# Editing a nanobody against a restriction endonuclease type IV Mrr domain-containing protein

Target sequence: MEKGRNFRNTASFGKRQEYVVIAELLRRGFDVYQTLVDDQGIDCIIRQERGGELRYLDIQIKARSKECSSKDVGRFAAMNIIDPRPNYFFIFYSEQTNTYWVVPSEDLVKLAYRNKTGKKRVDTASISAMLEQMAQ

Starting nanobody (VHH), numbered sequentially along the chain like the target: QVQLQESGGGLVQAGGSLRLSCAASGSTSRIVLMGWYRQAPGKEREFVAGIFRSGSTEYADSVKGRFTISRDNDTVYLQMNSLKPEDTAVYYCAALARESPSSRPFDRYWGQGTQVTVSS

A model of the two together, with the target as the first chain:
Amino acid sequence: MEKGRNFRNTASFGKRQEYVVIAELLRRGFDVYQTLVDDQGIDCIIRQERGGELRYLDIQIKARSKECSSKDVGRFAAMNIIDPRPNYFFIFYSEQTNTYWVVPSEDLVKLAYRNKTGKKRVDTASISAMLEQMAQ
Amino acid sequence: QVQLQESGGGLVQAGGSLRLSCAASGSTSRIVLMGWYRQAPGKEREFVAGIFRSGSTEYADSVKGRFTISRDNDTVYLQMNSLKPEDTAVYYCAALARESPSSRPFDRYWGQGTQVTVSS
């Protein structure tokens, strides 16, 4: 079946994927709050109660397009890791396999190298290596 | 404890070819990914190519179709064809290894680098 007409740019596609992940979090019973502005690298916040205390988890969502070529399947774009901390998590989502990975930012940053400007960057191959080891 | 030793860099004319080698030693059984990064003067270090223990490969878009990464046991090769002046950089071998008993999931190891210079 030929793929339907795409009325929106790639930014709209990324937003749709955020909604898919948020819907799955809600389906699993998490207390989820979506951000209105995305300039802090936080797509949603999960509120939890642990031992009578409220805590808030900052979530950044990274989705892979299923429309990539077979050579690009399983790839997530290289990224900079800003402000890794205990309450900050990345959710990687593959629509093609309907697979979710939850990675603490402090673990993800261990894969990073510093670029010339001092930012901590993780390449596509290193992300894939981490996710492959986690998937099973 | 992984040690990486690069070789094969040098000076080559544009359009030419060069083959880099990286031998890993030490606790190599835990390596899950080996690959190459490069850094030109005044530029950011960038990923070039990687090969997983499974044999799967990844390439930066800028080198696809020109560079080939391969592995023979604990030695990784980067065959660089159709070289361009913009490929001039120090090339670093890198390994990503699973840290067995620690809270850290991976360790990254770097070689000392080998210079590749492509003249026009």
């Amino acid at each position: 079946m030929e793929k339907g007409r795409n009325f929106r740019n790639t930014a709209s596609f990324g937003k749709r994927q955020e909604y898919v992940v948020i819907a799955e979090l809600l389906r699993r019973g998490f207390d989820v709050y979506q951000t209105l502005v995305d300039d802090q690298g936080i797509d949603c916040i999960i509120r939890q109660e642990r031992g009578g205390e409220l805590r808030y988890l900052d979530i950044q969502i990274k989705a892979r397009s299923k429309e990539c070529s077979s050579k690009d399947v399983g790839r997530f774009a290289a990224m900079n890791i800003i402000d890794p901390r205990p309450n900050y998590f990345f959710i990687f989502y593959s629509e093609q396999t309907n697979t979710y990975w939850v990675v603490p930012s402090e673990d993800l940053v261990k894969l990073a190298y510093r670029n010339k400007t001092g930012k901590k960057r993780v390449d596509t191959a290193s992300i894939s290596a981490m996710l492959e080891q986690m998937a099973q | 404890q992984v040690q990486l030793q690069e070789s094969g860099g040098g000076l080559v004319q544009a359009g030419g070819s060069l083959r880099l080698s990286c031998a890993a030693s030490g606790s190599t059984s835990r390596i899950v990914l080996m690959g190459w990064y490069r850094q030109a003067p005044g530029k950011e270090r960038e990923f070039v190519a990687g090969i997983f223990r499974s044999g799967s490969t990844e390439y930066a878009d800028s080198v696809k179709g020109r560079f080939t990464i391969s592995r023979d046991n604990d030695t990784v090769y980067l065959q660089m064809n159709s070289l361009k002046p913009e490929d001039t950089a120090v090339y670093y071998c890198a390994a990503l290894a699973r840290e067995s008993p620690s809270s850290r999931p991976f360790d990254r190891y770097w070689g000392q680098g080998t210079q590749v210079t492509v003249s026009s």

All structures and outcomes described here are a model's predictions, and none has been checked by experiment.

## Trial 1: L33E and P105I

Here L33E and P105I together lowered predicted binding relative to the parent, meaning the best design so far. In the binder, L33 of CDR1 had lain against the target's helical residues A125, S126 and A129, and P105 of CDR3 against target K110. The variant could not be placed with confidence. A carboxylate is an awkward partner for alanine methyl groups, and removing a proline can loosen a loop, so either edit could have been responsible.

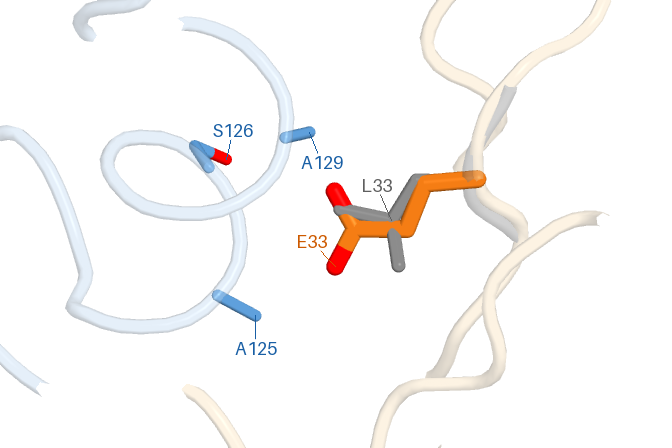
L33E overlaid on the parent's pose by target A125, S126 and A129, with the old side chain gray, the new one orange and target residues blue. Here and below, any dashes link polar atoms that lie close in one sampled model; only those that persist from model to model count as bonds in the text.

## Trial 2: R108I

The model placed R108I below the parent in predicted binding. R108, in the binder's CDR3, had formed a salt bridge with target D123 and hydrogen bonds to S126 and the backbone of L111. The isoleucine variant gave no reliable pose. Isoleucine has neither the charge nor the side-chain donors for that network, which probably explains the loss.

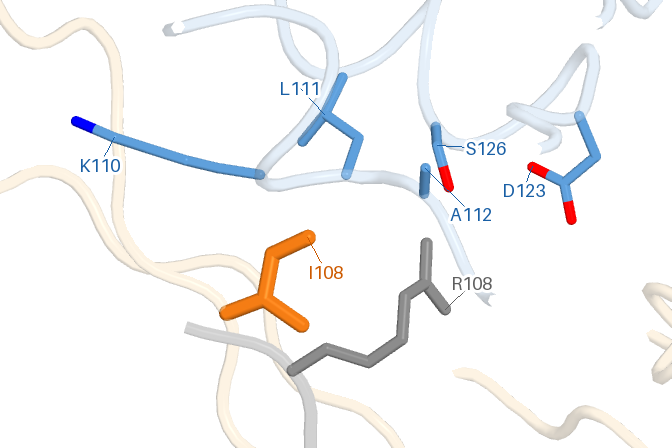
R108I with target K110, L111, A112, D123 and S126.

## Trial 3: S103I

For S103I, the computed binding verdict was unfavorable. The binder's S103 sat in CDR3 without any lasting contact with the target, and the variant's position was uncertain, so the contacts do not explain the result. A bulky, β-branched residue may have altered the shape of the loop.

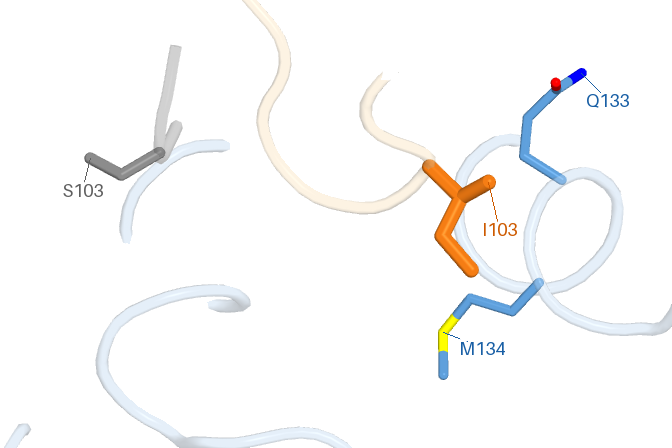
S103I overlaid on the parent's pose, with target Q133 and M134.

## Trial 4: R104W and P105Y

By the model's reckoning, the R104W and P105Y variant was a weaker binder than the parent. Within CDR3, R104 had made no consistent target contact, while P105 had rested on target K110. Aromatic rings can pack well along a lysine, but no dependable pose emerged to show that. This was the second loss involving P105, although both times another edit came with it.

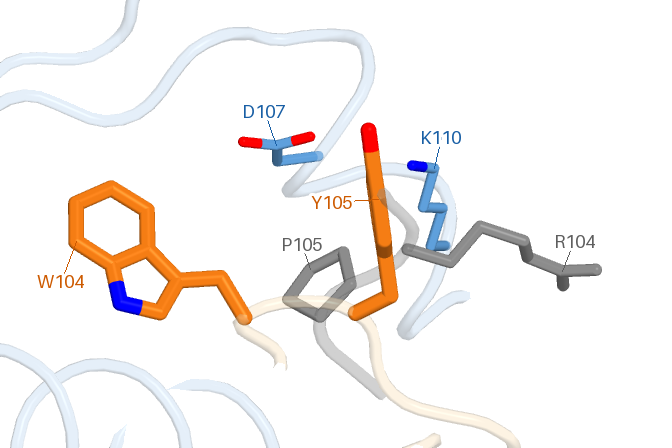
R104W and P105Y overlaid on the parent's pose, with target D107 and K110.

## Trial 5: F52L

F52L amounted to a predicted improvement, and the variant became the parent. In the binder's CDR2, phenylalanine had covered target A125, S128 and A129. Leucine kept S128 and A129 but exchanged A125 for E132, farther along the helix, and the binder's S54 gained a hydrogen bond to E132. My reading is that the smaller side chain preserved the nonpolar packing while letting CDR2 settle where the serine could reach the glutamate.

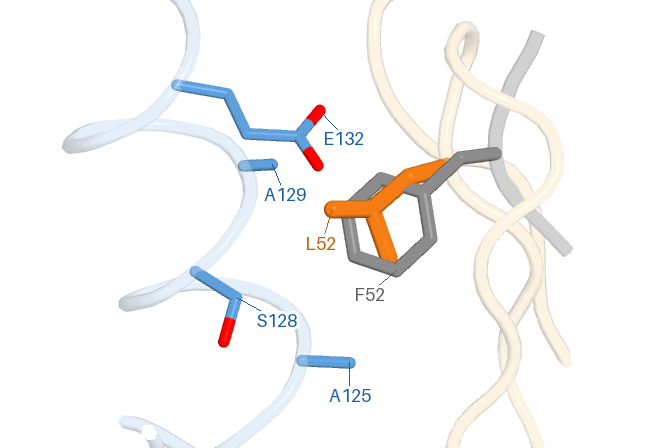
F52L with target A125, S128, A129 and E132.

## Trial 6: L52H

Here L52H reduced predicted binding, so leucine stayed. Histidine returned to the footprint that phenylalanine had used, target A125, S128 and A129. The contact with target E132 disappeared, as did the hydrogen bond from the binder's S54. Two different rings had now given the same arrangement, which suggests that a flat side chain seats CDR2 less well on this helix than leucine does.

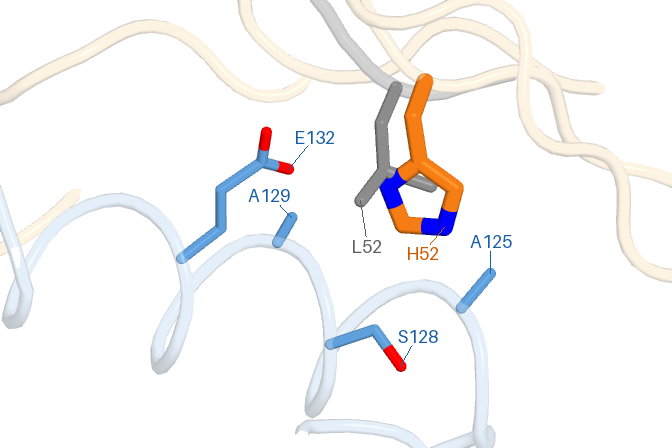
L52H with target A125, S128, A129 and E132.

## Trial 7: L33I

The model put L33I far below the parent in predicted binding. The binder's leucine had fitted against target A125, S126 and A129, whereas its isomer yielded no trustworthy pose. Size and hydrophobicity hardly changed, so shape is the likely cause. Small target side chains leave the helix backbone close to the surface, perhaps too close for a residue that branches at its β-carbon.

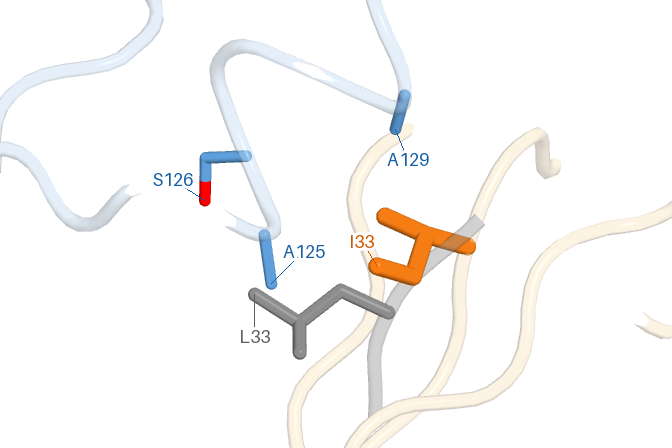
L33I with target A125, S126 and A129.

## Trial 8: F106L

For F106L, the computed binding verdict was favorable, and the edit was carried forward alongside F52L. The phenylalanine in the binder's CDR3 had touched target L111, M130 and Q133. Leucine retained the two hydrophobic partners and let go of Q133. With no new contact to account for the gain, I can only infer that a smaller aliphatic group fitted more comfortably against the leucine and methionine.

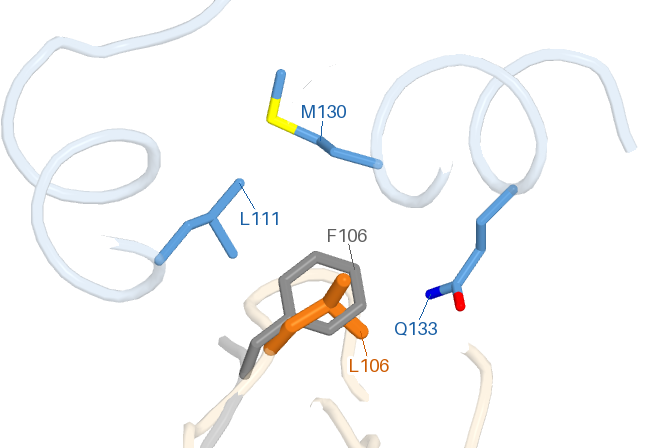
F106L with target L111, M130 and Q133.

## Trial 9: R108L

By the model's reckoning, R108L made a much weaker binder than the parent. Leucine only grazed target K110, L111 and A112. The arginine's salt bridge to target D123 was gone, along with its hydrogen bonds to S126 and the L111 backbone. As with isoleucine, a nonpolar group apparently could not compensate for leaving those oxygen atoms without their partner.

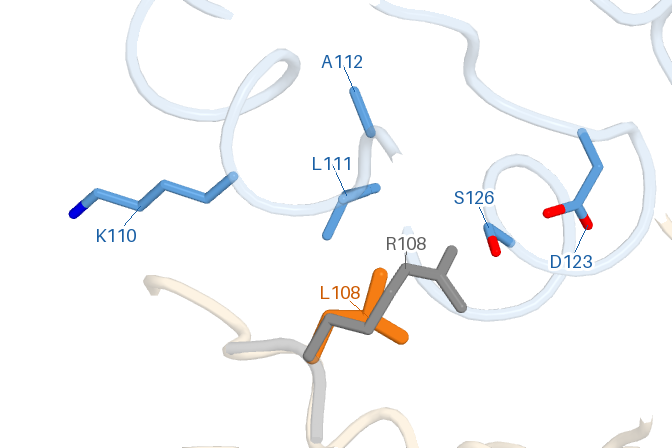
R108L with target K110, L111, A112, D123 and S126.

## Trial 10: S103A and R108V

S103A with R108V amounted to a large predicted setback. The model could not settle on a pose for this pair of CDR3 edits. The binder's S103 had no stable target contact to lose, whereas valine at 108 could not reproduce the arginine's bonds to target L111, D123 and S126. The earlier single edits make R108V the likelier cause, though S103A was not tested alone.

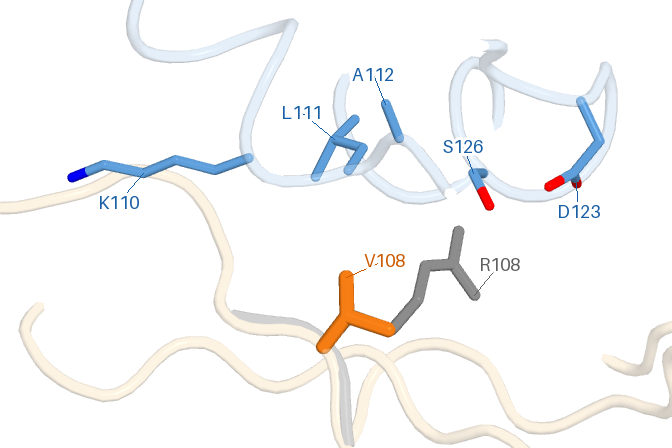
R108V overlaid on the parent's pose, with target K110, L111, A112, D123 and S126.

## Trial 11: L96R and S103N

Here L96R and S103N together lowered predicted binding sharply. L96, near the start of the binder's CDR3, had packed against target L111 and S126, while S103 had stayed largely clear of the target. No convincing pose was found. Arginine would bring a long, charged chain to the same target residues already engaged by the binder's R108. That could be costly, but its effect cannot be separated from that of S103N.

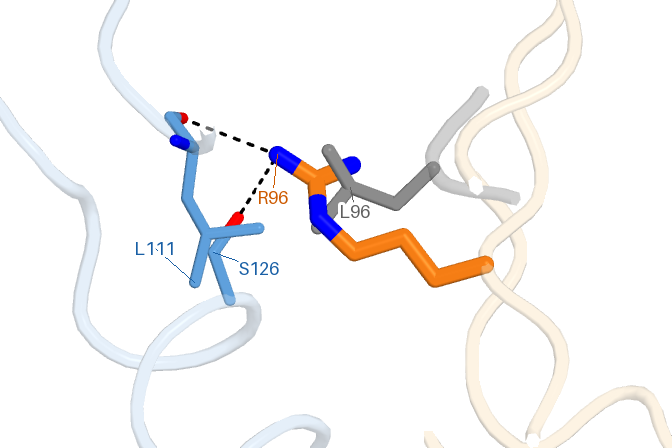
L96R with target L111 and S126.

## Trial 12: L96Q

The model ranked L96Q far beneath the parent in predicted binding. The binder's leucine had been in contact with target L111 and S126, and the glutamine variant could not be positioned reliably. This time the edit stood alone, and even a neutral polar group was poorly tolerated. Together with the arginine trial, it suggests that position 96 needs a nonpolar side chain against target L111.

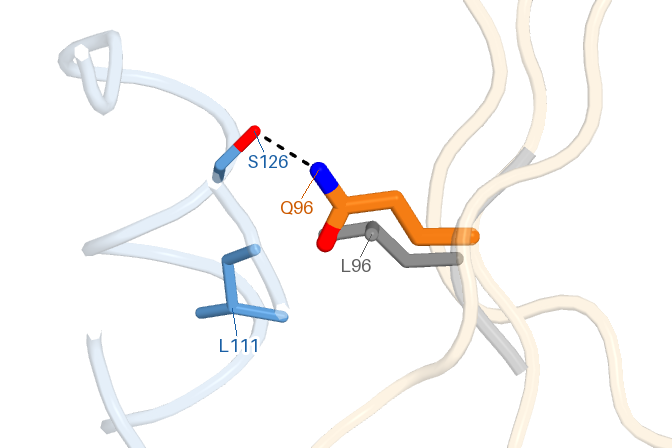
L96Q with target L111 and S126.

## Trial 13: L52T and L106N

For L52T with L106N, the computed binding verdict was strongly unfavorable. The binder's L52 had met target S128, A129 and E132, and its L106 had met L111 and M130. With both replaced, the pose became uncertain. Threonine is shorter than leucine, and asparagine is roughly leucine-shaped but polar. Lost hydrophobic packing is a plausible explanation, although the blame cannot be divided between the two sites.

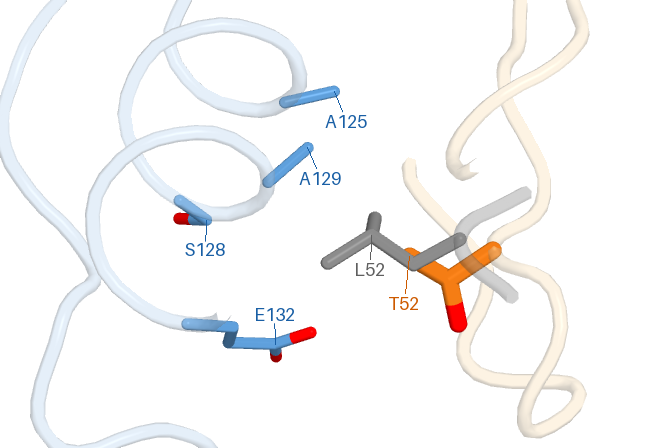
L52T with target A125, S128, A129 and E132.

## Trial 14: V32A and E58P

By the model's reckoning, the V32A and E58P variant was a stronger binder than the parent, and both edits were kept. In CDR1, V32 had packed against target Q133, while alanine only brushed A129 and Q133. In CDR2, E58 had formed a salt bridge with target R75 and touched T124 and A125, whereas proline kept only A125.

The contacts around target Q133 also changed. The binder's R98 lost its hydrogen bond to it, but the backbone of R104 gained one, and L106 now packed against it. Trimming the valine may have let CDR3 rearrange there, or proline may have stiffened CDR2. Neither edit was isolated, but in this combination the R75 salt bridge was dispensable.

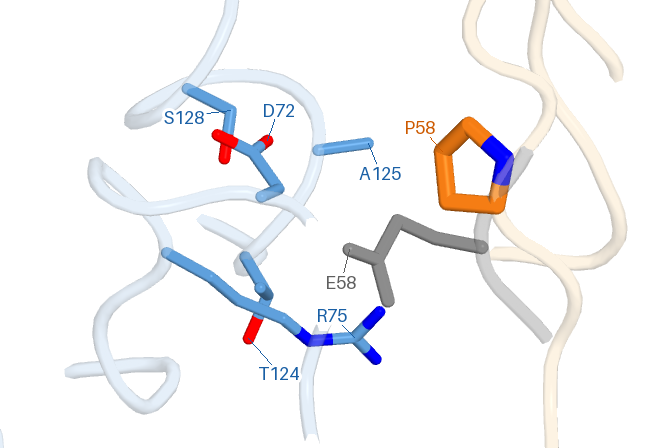
E58P with target D72, R75, T124, A125 and S128.

## Trial 15: R53S

R53S amounted to a major predicted setback. R53, in the binder's CDR2, had made only glancing contact with target E132. With serine there, the nanobody shifted and residue 53 lay against target K110 instead. The binder's L33 lost target S126 and A129, and the backbone of framework G42 lost its hydrogen bond to target K116. So faint an original contact hardly explains this, though the arginine's positive charge near E132 may have helped orient the binder.

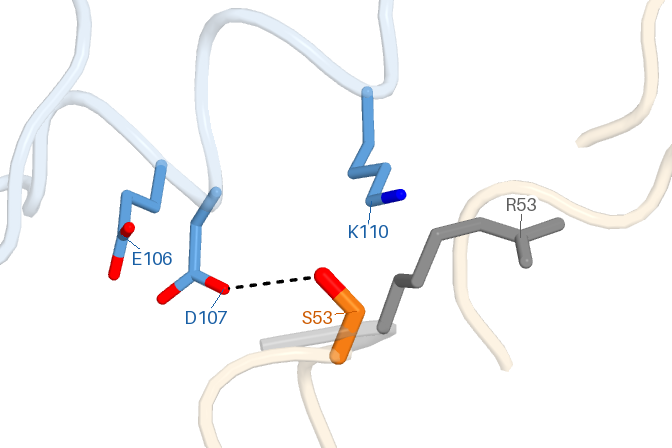
R53S with the parent overlaid on the variant's pose, showing target E106, D107 and K110.

## Trial 16: S54V

Here S54V weakened predicted binding. The serine in the binder's CDR2 had hydrogen-bonded to target E132, and valine merely rested against the same residue. A hydroxyl can donate to a carboxylate and a methyl group cannot, so the result supports the idea that this bond contributed to the earlier gain from F52L.

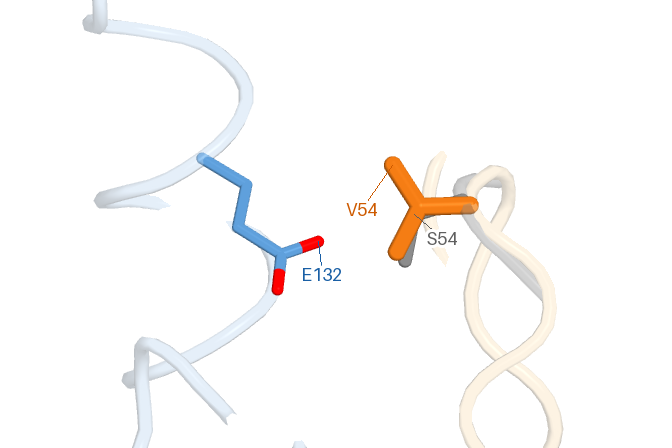
S54V with target E132.

## Trial 17: L106F

The model placed L106F, a return to the original residue, far below the parent in predicted binding. The binder's leucine had been touching target M130 and Q133. Phenylalanine added L111 and A129, and the binder's P105 picked up target K110. However, target Q133 lost both its packing against R98 and its hydrogen bond to the R104 backbone. The ring probably pushed CDR3 out of its newer arrangement, so broader contact at one position came at its neighbors' expense.

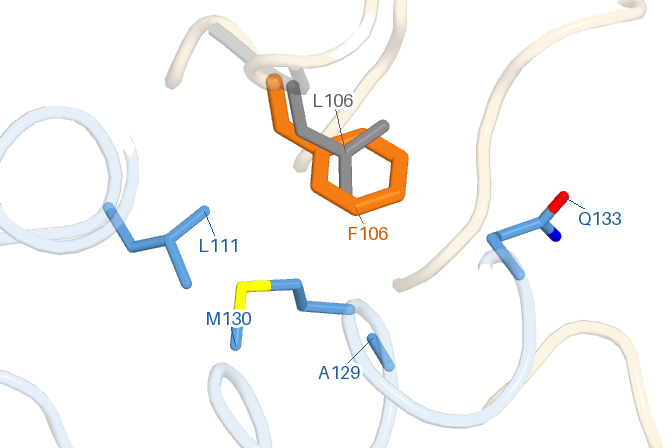
L106F with target L111, A129, M130 and Q133.

## Trial 18: L106F and R108H

For L106F with R108H, the computed binding verdict was heavily unfavorable. The binder's F106 touched target L111, M130 and Q133. H108 packed against L111 and preserved the hydrogen bonds to its backbone and to S126, but not the salt bridge to D123.

Elsewhere the binder's A32 gained contact with target Q133, while L33 lost A129, Y37 lost a hydrogen bond to S126, and the R104 backbone lost its bond to Q133. Since L106F alone had already been very costly, histidine's own share is unclear, but it did not rescue the design.

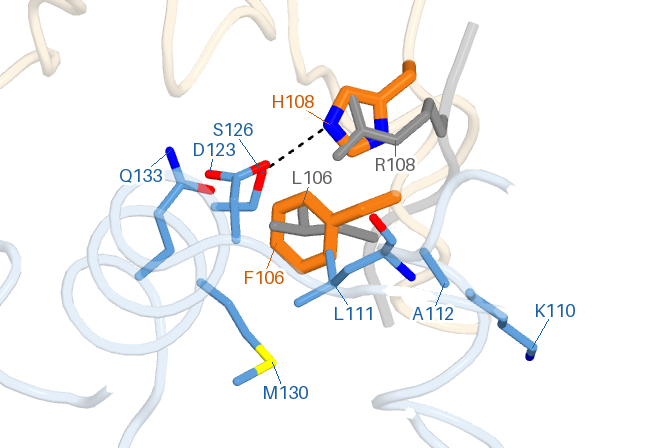
R108H and L106F with target K110, L111, A112, D123, S126, M130 and Q133.

## The resulting design

The best design was the one from trial 14, carrying V32A, F52L, E58P and F106L. It was predicted to bind far better than the starting nanobody, with moderate confidence in the modelled interface.

Final sequence: QVQLQESGGGLVQAGGSLRLSCAASGSTSRIALMGWYRQAPGKEREFVAGILRSGSTPYADSVKGRFTISRDNDTVYLQMNSLKPEDTAVYYCAALARESPSSRPLDRYWGQGTQVTVSS

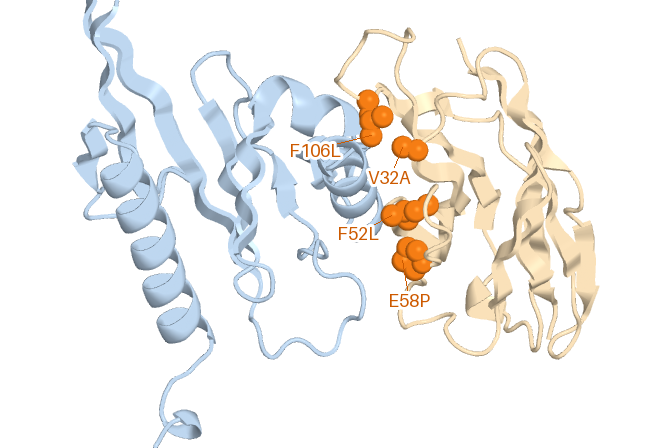
The final complex, with the target pale blue, the binder pale orange and side chains that differ from the start as orange spheres.

## What this target wants from a binder

The predictions favored leucines at binder positions 33, 52, 96 and 106. L33 and L52 lay along the target helix from A125 to E132, L96 against L111 and S126, and L106 against M130 and Q133. Shape appeared to matter as well as hydrophobicity, since isoleucine at 33, rings at 52 and 106, and glutamine at 96 all fared worse.

Among polar residues, the model favored arginine at binder position 108, linking target D123, S126 and the L111 backbone, and the serine hydroxyl at 54, facing target E132. Nonpolar replacements lost ground at both. A32 and P58 were favored as a pair, accompanied by a hydrogen bond from the binder's R104 backbone to target Q133.

The binder's framework supplied the rest, with Y37, R45 and W110 against target Y113, Y37 and F47 by D123, and G42 and E44 by K116, though no edit tested these. The predictions also argued for leaving the binder's R53 and its CDR3 residues 103 to 105 alone, because every variant that altered them did worse, even where the original residue had little contact with the target.